Q: The target is a CSD (cold-shock domain) protein from Actinomycetes, possibly just one domain of it, and the binder is a nanobody.

Target sequence: MVPATVYRWKPTNGTGVIRTDDGTYVWFHVSDLDGLRYADVHEGLPVEVVIDWTPQDKFECRAEHVRPPSPLSAP

Starting nanobody: EVQLVESGGGLVQPGRSLTLSCAASGFTVSGNYVGWYRQAPGKQRELVAAIIGTSIRYADSVKGRFTISRDNAKNSIYLQMNSLRPEDTALYYCAARYVDEPDLYWGQGTQVTVSS

This is the structural model for those sequences.
Amino acid sequence: MVPATVYRWKPTNGTGVIRTDDGTYVWFHVSDLDGLRYADVHEGLPVEVVIDWTPQDKFECRAEHVRPPSPLSAP
Amino acid sequence: EVQLVESGGGLVQPGRSLTLSCAASGFTVSGNYVGWYRQAPGKQRELVAAIIGTSIRYADSVKGRFTISRDNAKNSIYLQMNSLRPEDTALYYCAARYVDEPDLYWGQGTQVTVSS
Repeated sequence: MVPATVYRWKPTNGTGVIRTDDGTYVWFHVSDLDGLRYADVHEGLPVEVVIDWTPQDKFECRAEHVRPPSPLSAP
Repeated sequence: EVQLVESGGGLVQPGRSLTLSCAASGFTVSGNYVGWYRQAPGKQRELVAAIIGTSIRYADSVKGRFTISRDNAKNSIYLQMNSLRPEDTALYYCAARYVDEPDLYWGQGTQVTVSS
């Protein structure tokens, strides 16, 4: 799992882009959400992501899972 | 116009080495995301190696055998491929993007075939 933030969100398509803290852009589809509700997704939402290094369209990789941040990463 | 042009592919025997080159124009490789991907017949395209600033990432299948590098003066990216295996057979693509933009630019690819 890698800490990240939702960078772009297209609710009409159910797709978006996550930016990891280290600068990787990760494409995701709503079906990749795991423990997150569709209605709660927005730009700026903190998440954790499991990256699949298969490119998607013009994006360098795609999400395998998009999850809420780990409790161990919180204060 | 951004162009990425790969070269250096070919037919080689297992255990041999090849160096791939990617010449960039309309895009500055220094300080940006640059990488190599590959696609074998019937498989999805996969990351081989990438540089983000000073950080480097390799696919597990190529660690210790492949080395990505960059020459800022020639505005070029390289992939040194050592100890080549038949499973490295694929079309190899150069890819690049600006650090603050998610979309990659792609080259046309150069074929690497590793066969006895």

What does the site look like?

A: It spans strands and loops, mixing the target's aromatic Y7, Y25, W53 and F59 with P55 and the charged K58 and E60. The nanobody meets it with its CDR loops and several framework residues. Numbering is sequential along each chain, not by an antibody scheme. All structures and effects on binding here are computed predictions, not laboratory measurements.

Q: Trial 1 makes the mutation D103M in the binder's CDR3. What happens?

A: The modelled interface is about as good as before, so the starting design stays. Aspartate rests against the target's K58, and the longer methionine also reaches F59, with no evident benefit.

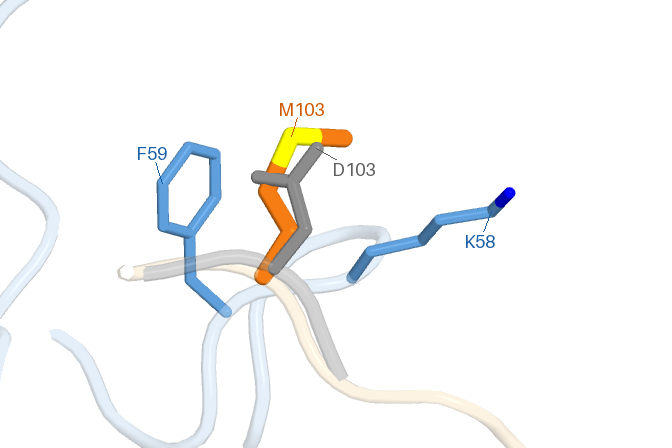
D103M beside the target's K58 and F59, with the old side chain gray, the new one orange and target residues blue. In every panel, a dashed line is a polar contact in that particular model; only those that persist from model to model count as bonds in the text.

Q: And D103E, in trial 2?

A: The modelled interface improves, making this the best design so far. Glutamate keeps the contact with the target's K58 and adds F59. Methionine does that too, so the benefit probably comes from combining reach with negative charge.

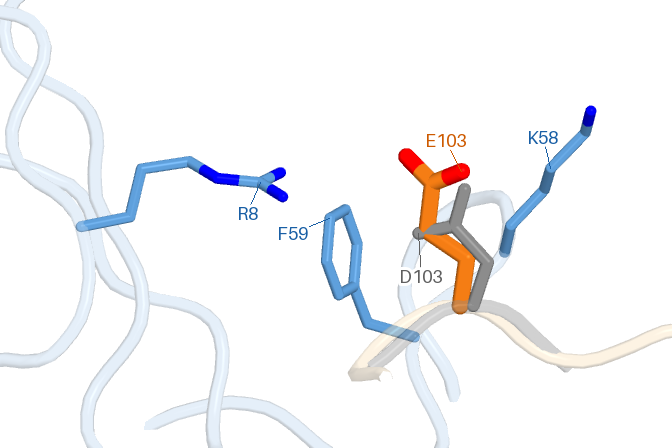
D103E with the target's R8, K58 and F59.

Q: Trial 3 changes that glutamate, with E103V. How does it fare?

A: It is expected to be a weaker binder, and E103 stays. The variant cannot be placed reliably on the target. Short, branched and uncharged, valine may be a poor substitute against the target's K58 and F59.

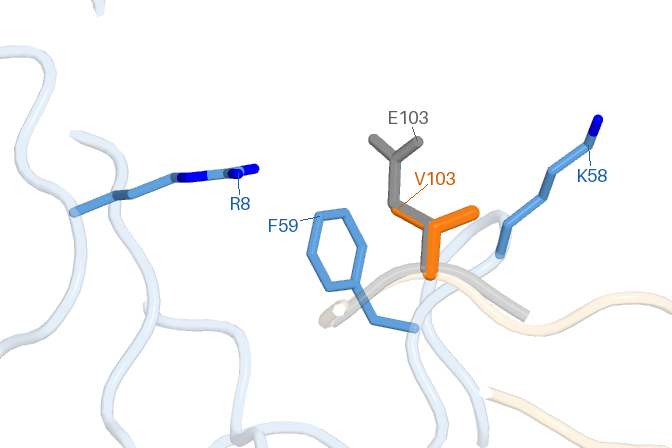
E103V with the target's R8, K58 and F59.

Q: What about I52V, in CDR2, for trial 4?

A: By the score it is roughly level, and it is not kept. Isoleucine only grazes the target's D22, T24 and W53, and the smaller valine still brushes the first two, so there seems little to lose.

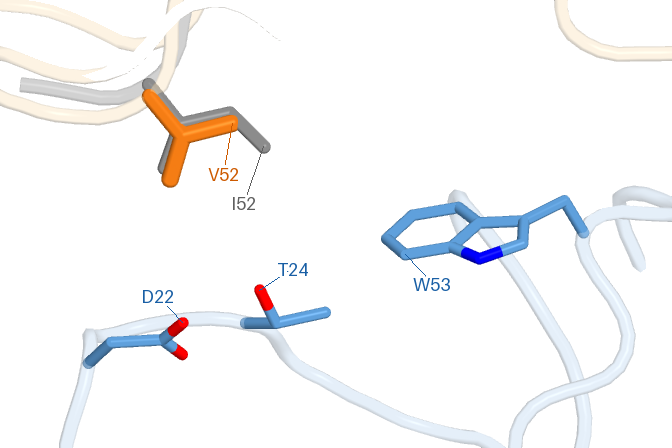
I52V near the target's D22, T24 and W53.

Q: Trial 5 returns to CDR3 with E101I. What follows?

A: The modelled interaction gets stronger, and I101 joins E103 in the best design so far. Either residue at 101 hardly meets the target's Y25, but the binder's E103 gains a salt bridge to the target's R8. The effect may be indirect, through how the loop sits.

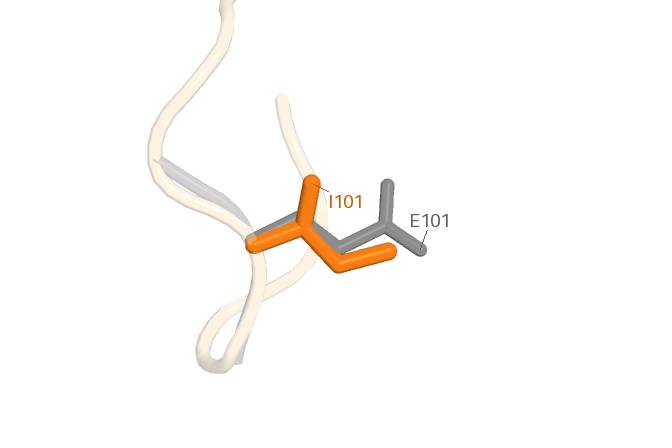
E101I, with no target residue close enough to draw.

Q: What does L104K, also in CDR3, do in trial 6?

A: The modelled interface deteriorates sharply, so leucine stays. L104 lies against the target's K58 and E60, and its backbone hydrogen-bonds to that of K58. With lysine, no dependable arrangement emerges. A positive charge beside K58 may be unwelcome, or the loss of leucine's shape may be enough.

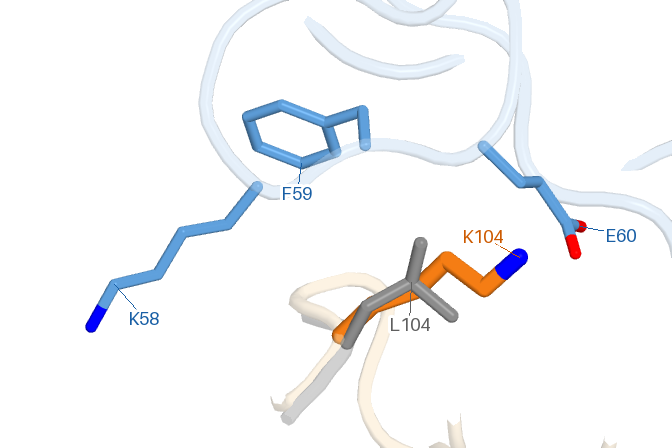
L104K with the target's K58, F59 and E60.

Q: Trial 7 is R57Y, in CDR2. How does it compare?

A: It is inferior by the score, and R57 remains. Both side chains lean on the target's W53, so the contacts do not explain the drop. Arginine's flat, positive end may suit the tryptophan ring better.

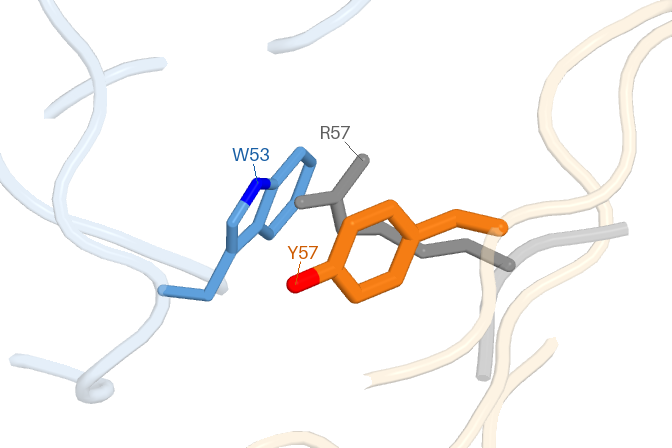
R57Y beside the target's W53.

Q: Trial 8 swaps one positive residue for another in CDR3, with R97K. The result?

A: A much weaker binder is predicted, and the mutation is dropped. R97 hydrogen-bonds to the backbone of the target's G23, lies against Y25 and forms a salt bridge with E60. The lysine variant has no trustworthy placement, suggesting that charge alone cannot replace arginine's broad, hydrogen-bonding guanidinium group.

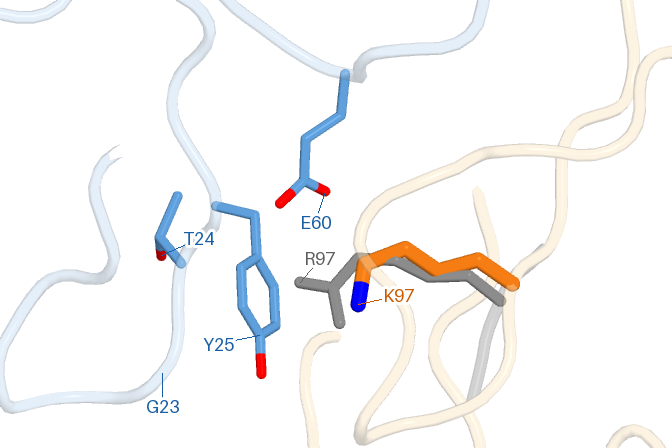
R97K with the target's G23, T24, Y25 and E60.

Q: What comes of E103Y in trial 9?

A: The modelled interaction gets far weaker, so E103 is retained. Tyrosine still touches the target's K58 but loses both the F59 contact and the salt bridge to R8, which a neutral ring cannot form.

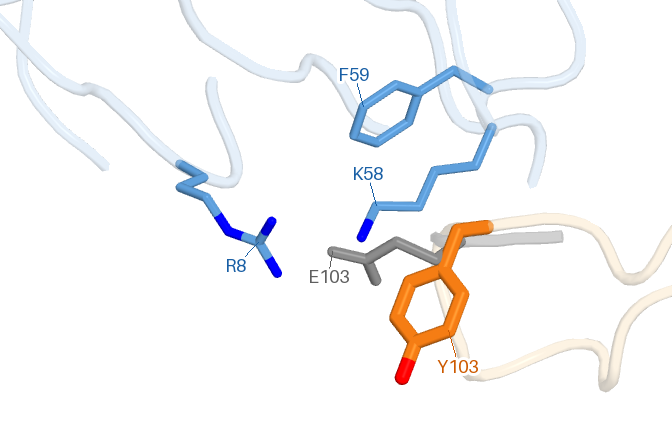
E103Y with the target's R8, K58 and F59.

Q: Trial 10 exchanges isomers, with L104I. How does that go?

A: It is far inferior by the score and is discarded. Isoleucine keeps the backbone hydrogen bond to the target's K58 and the contacts with K58 and E60. The binder's L47 even gains a backbone hydrogen bond with the target's W53. The contacts leave this loss unexplained, though branching nearer the backbone might strain the loop.

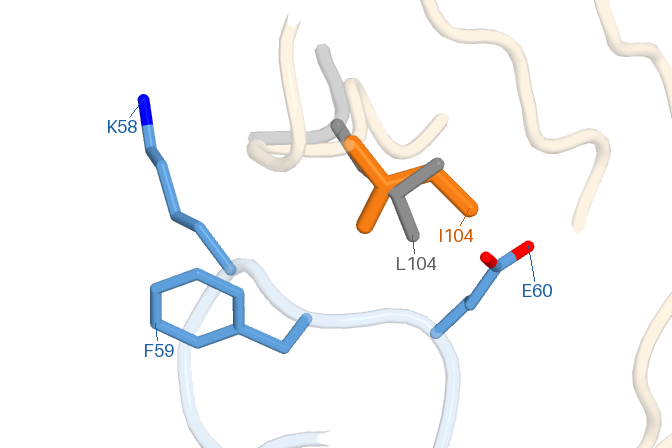
L104I with the target's K58, F59 and E60.

Q: And R97Q, in trial 11?

A: The modelled interface deteriorates greatly, and arginine stays. No convincing complex is predicted. Glutamine can hydrogen-bond, but it is shorter and neutral, so it presumably cannot link the target's G23, Y25 and E60 as arginine does.

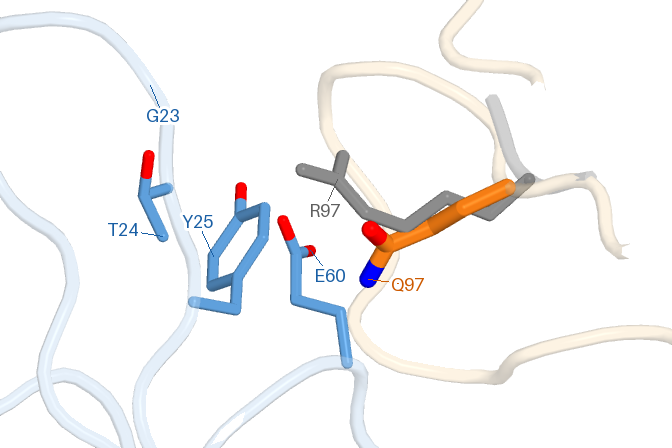
R97Q laid onto the earlier design's pose, with the target's G23, T24, Y25 and E60.

Q: Trial 12 restores a starting residue, with E103D. What is the effect?

A: The modelled interaction gets weaker, so glutamate is kept. Aspartate holds on to the target's K58 but loses F59 and the salt bridge with R8. The charge is the same, which points to glutamate's extra length.

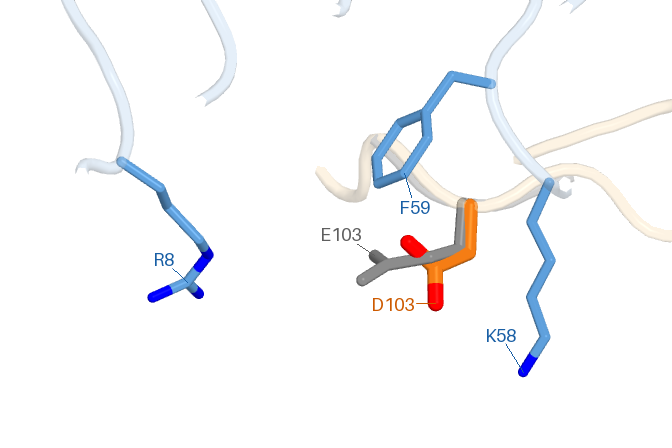
E103D with the target's R8, K58 and F59.

Q: How about D100L, in CDR3, for trial 13?

A: Predicted binding is essentially unchanged, and D100 remains. In the best design so far, aspartate only skims the target's Y7 and Y25. Leucine hydrogen-bonds to Y7 through its backbone, which needs no particular side-chain chemistry.

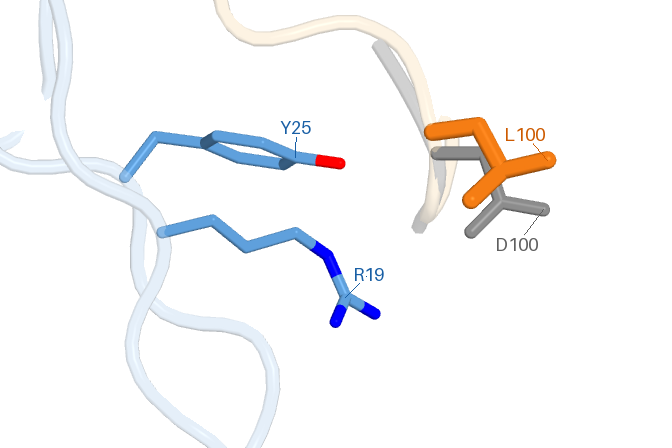
D100L near the target's R19 and Y25.

Q: Trial 14 is E103P. What does the prediction say?

A: This is expected to be a far weaker binder, and it is set aside. Proline touches the target's K58 but gives up R8 and F59, and it may also constrain the loop. A backbone hydrogen bond gained between the binder's L47 and the target's W53 does not compensate.

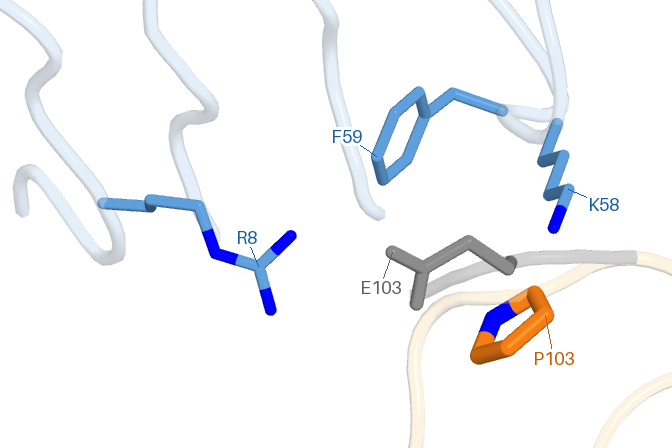
E103P with the target's R8, K58 and F59.

Q: Trial 15 puts an acid back at 101, with I101D. What happens?

A: The modelled interface holds about steady, and I101 stays. Both residues make only glancing contact with the target's Y25. Since aspartate does about as well as isoleucine, the earlier gain from E101I is unlikely to come simply from removing a charge.

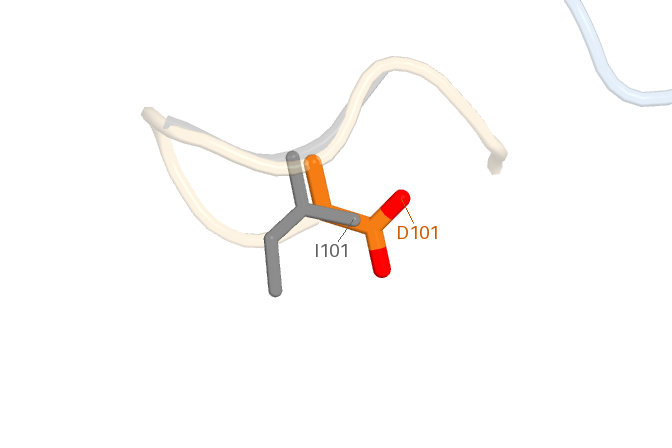
I101D, with no target residue near enough to show.

Q: What does I52N, in CDR2, do in trial 16?

A: It is superior by the score and becomes the best design so far. Isoleucine here just brushes the target's T24 and W53, whereas asparagine hydrogen-bonds to the backbone of G23. An amide can satisfy an exposed backbone group as isoleucine and valine cannot, which plausibly explains the gain.

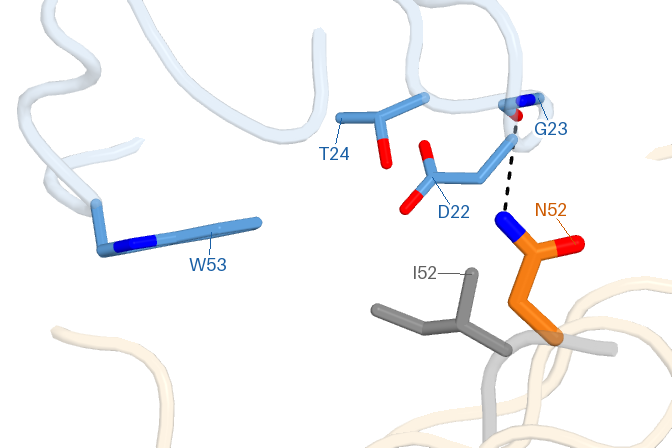
I52N with the target's D22, G23, T24 and W53.

Q: Which design is best overall?

A: The one carrying I52N, E101I and D103E. It is expected to be a much stronger binder than the start, and its interface is predicted with confidence.

Its sequence: EVQLVESGGGLVQPGRSLTLSCAASGFTVSGNYVGWYRQAPGKQRELVAAINGTSIRYADSVKGRFTISRDNAKNSIYLQMNSLRPEDTALYYCAARYVDIPELYWGQGTQVTVSS

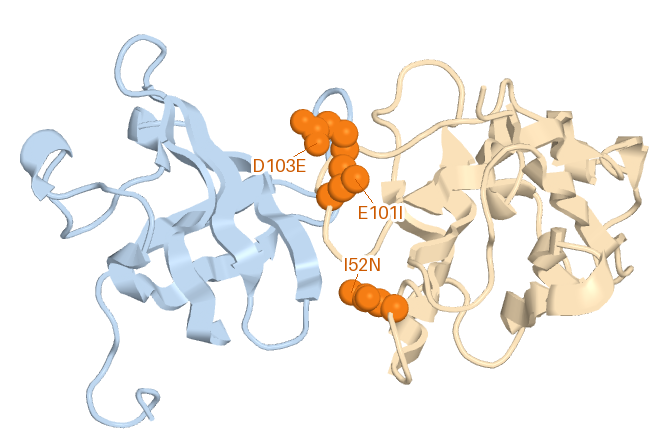
The final complex, with the target pale blue, the binder pale orange and side chains that differ from the start as orange spheres.

Q: So what does this target want from a binder?

A: The predictions favor a CDR3 with arginine at 97 to join the target's G23, Y25 and E60, glutamate at 103 to reach R8 while resting on K58 and F59, and leucine at 104 against K58 and E60. In CDR2 they favor asparagine at 52 for the target's G23 backbone, and arginine over tyrosine at 57 against W53.

Other contacts go untested by mutation. The binder's P102 nestles among the target's Y7, R8, V17, Y25 and F59, and its Y37, R45 and W106 gather around the target's P55. Binder positions 100 and 101 look more tolerant, each accepting aspartate or an aliphatic residue, though isoleucine is preferred to glutamate at 101.

The predictions argue against shortening or neutralizing the binder's E103, and against replacing R97 or L104, where even the conservative R97K and L104I carry a large predicted cost.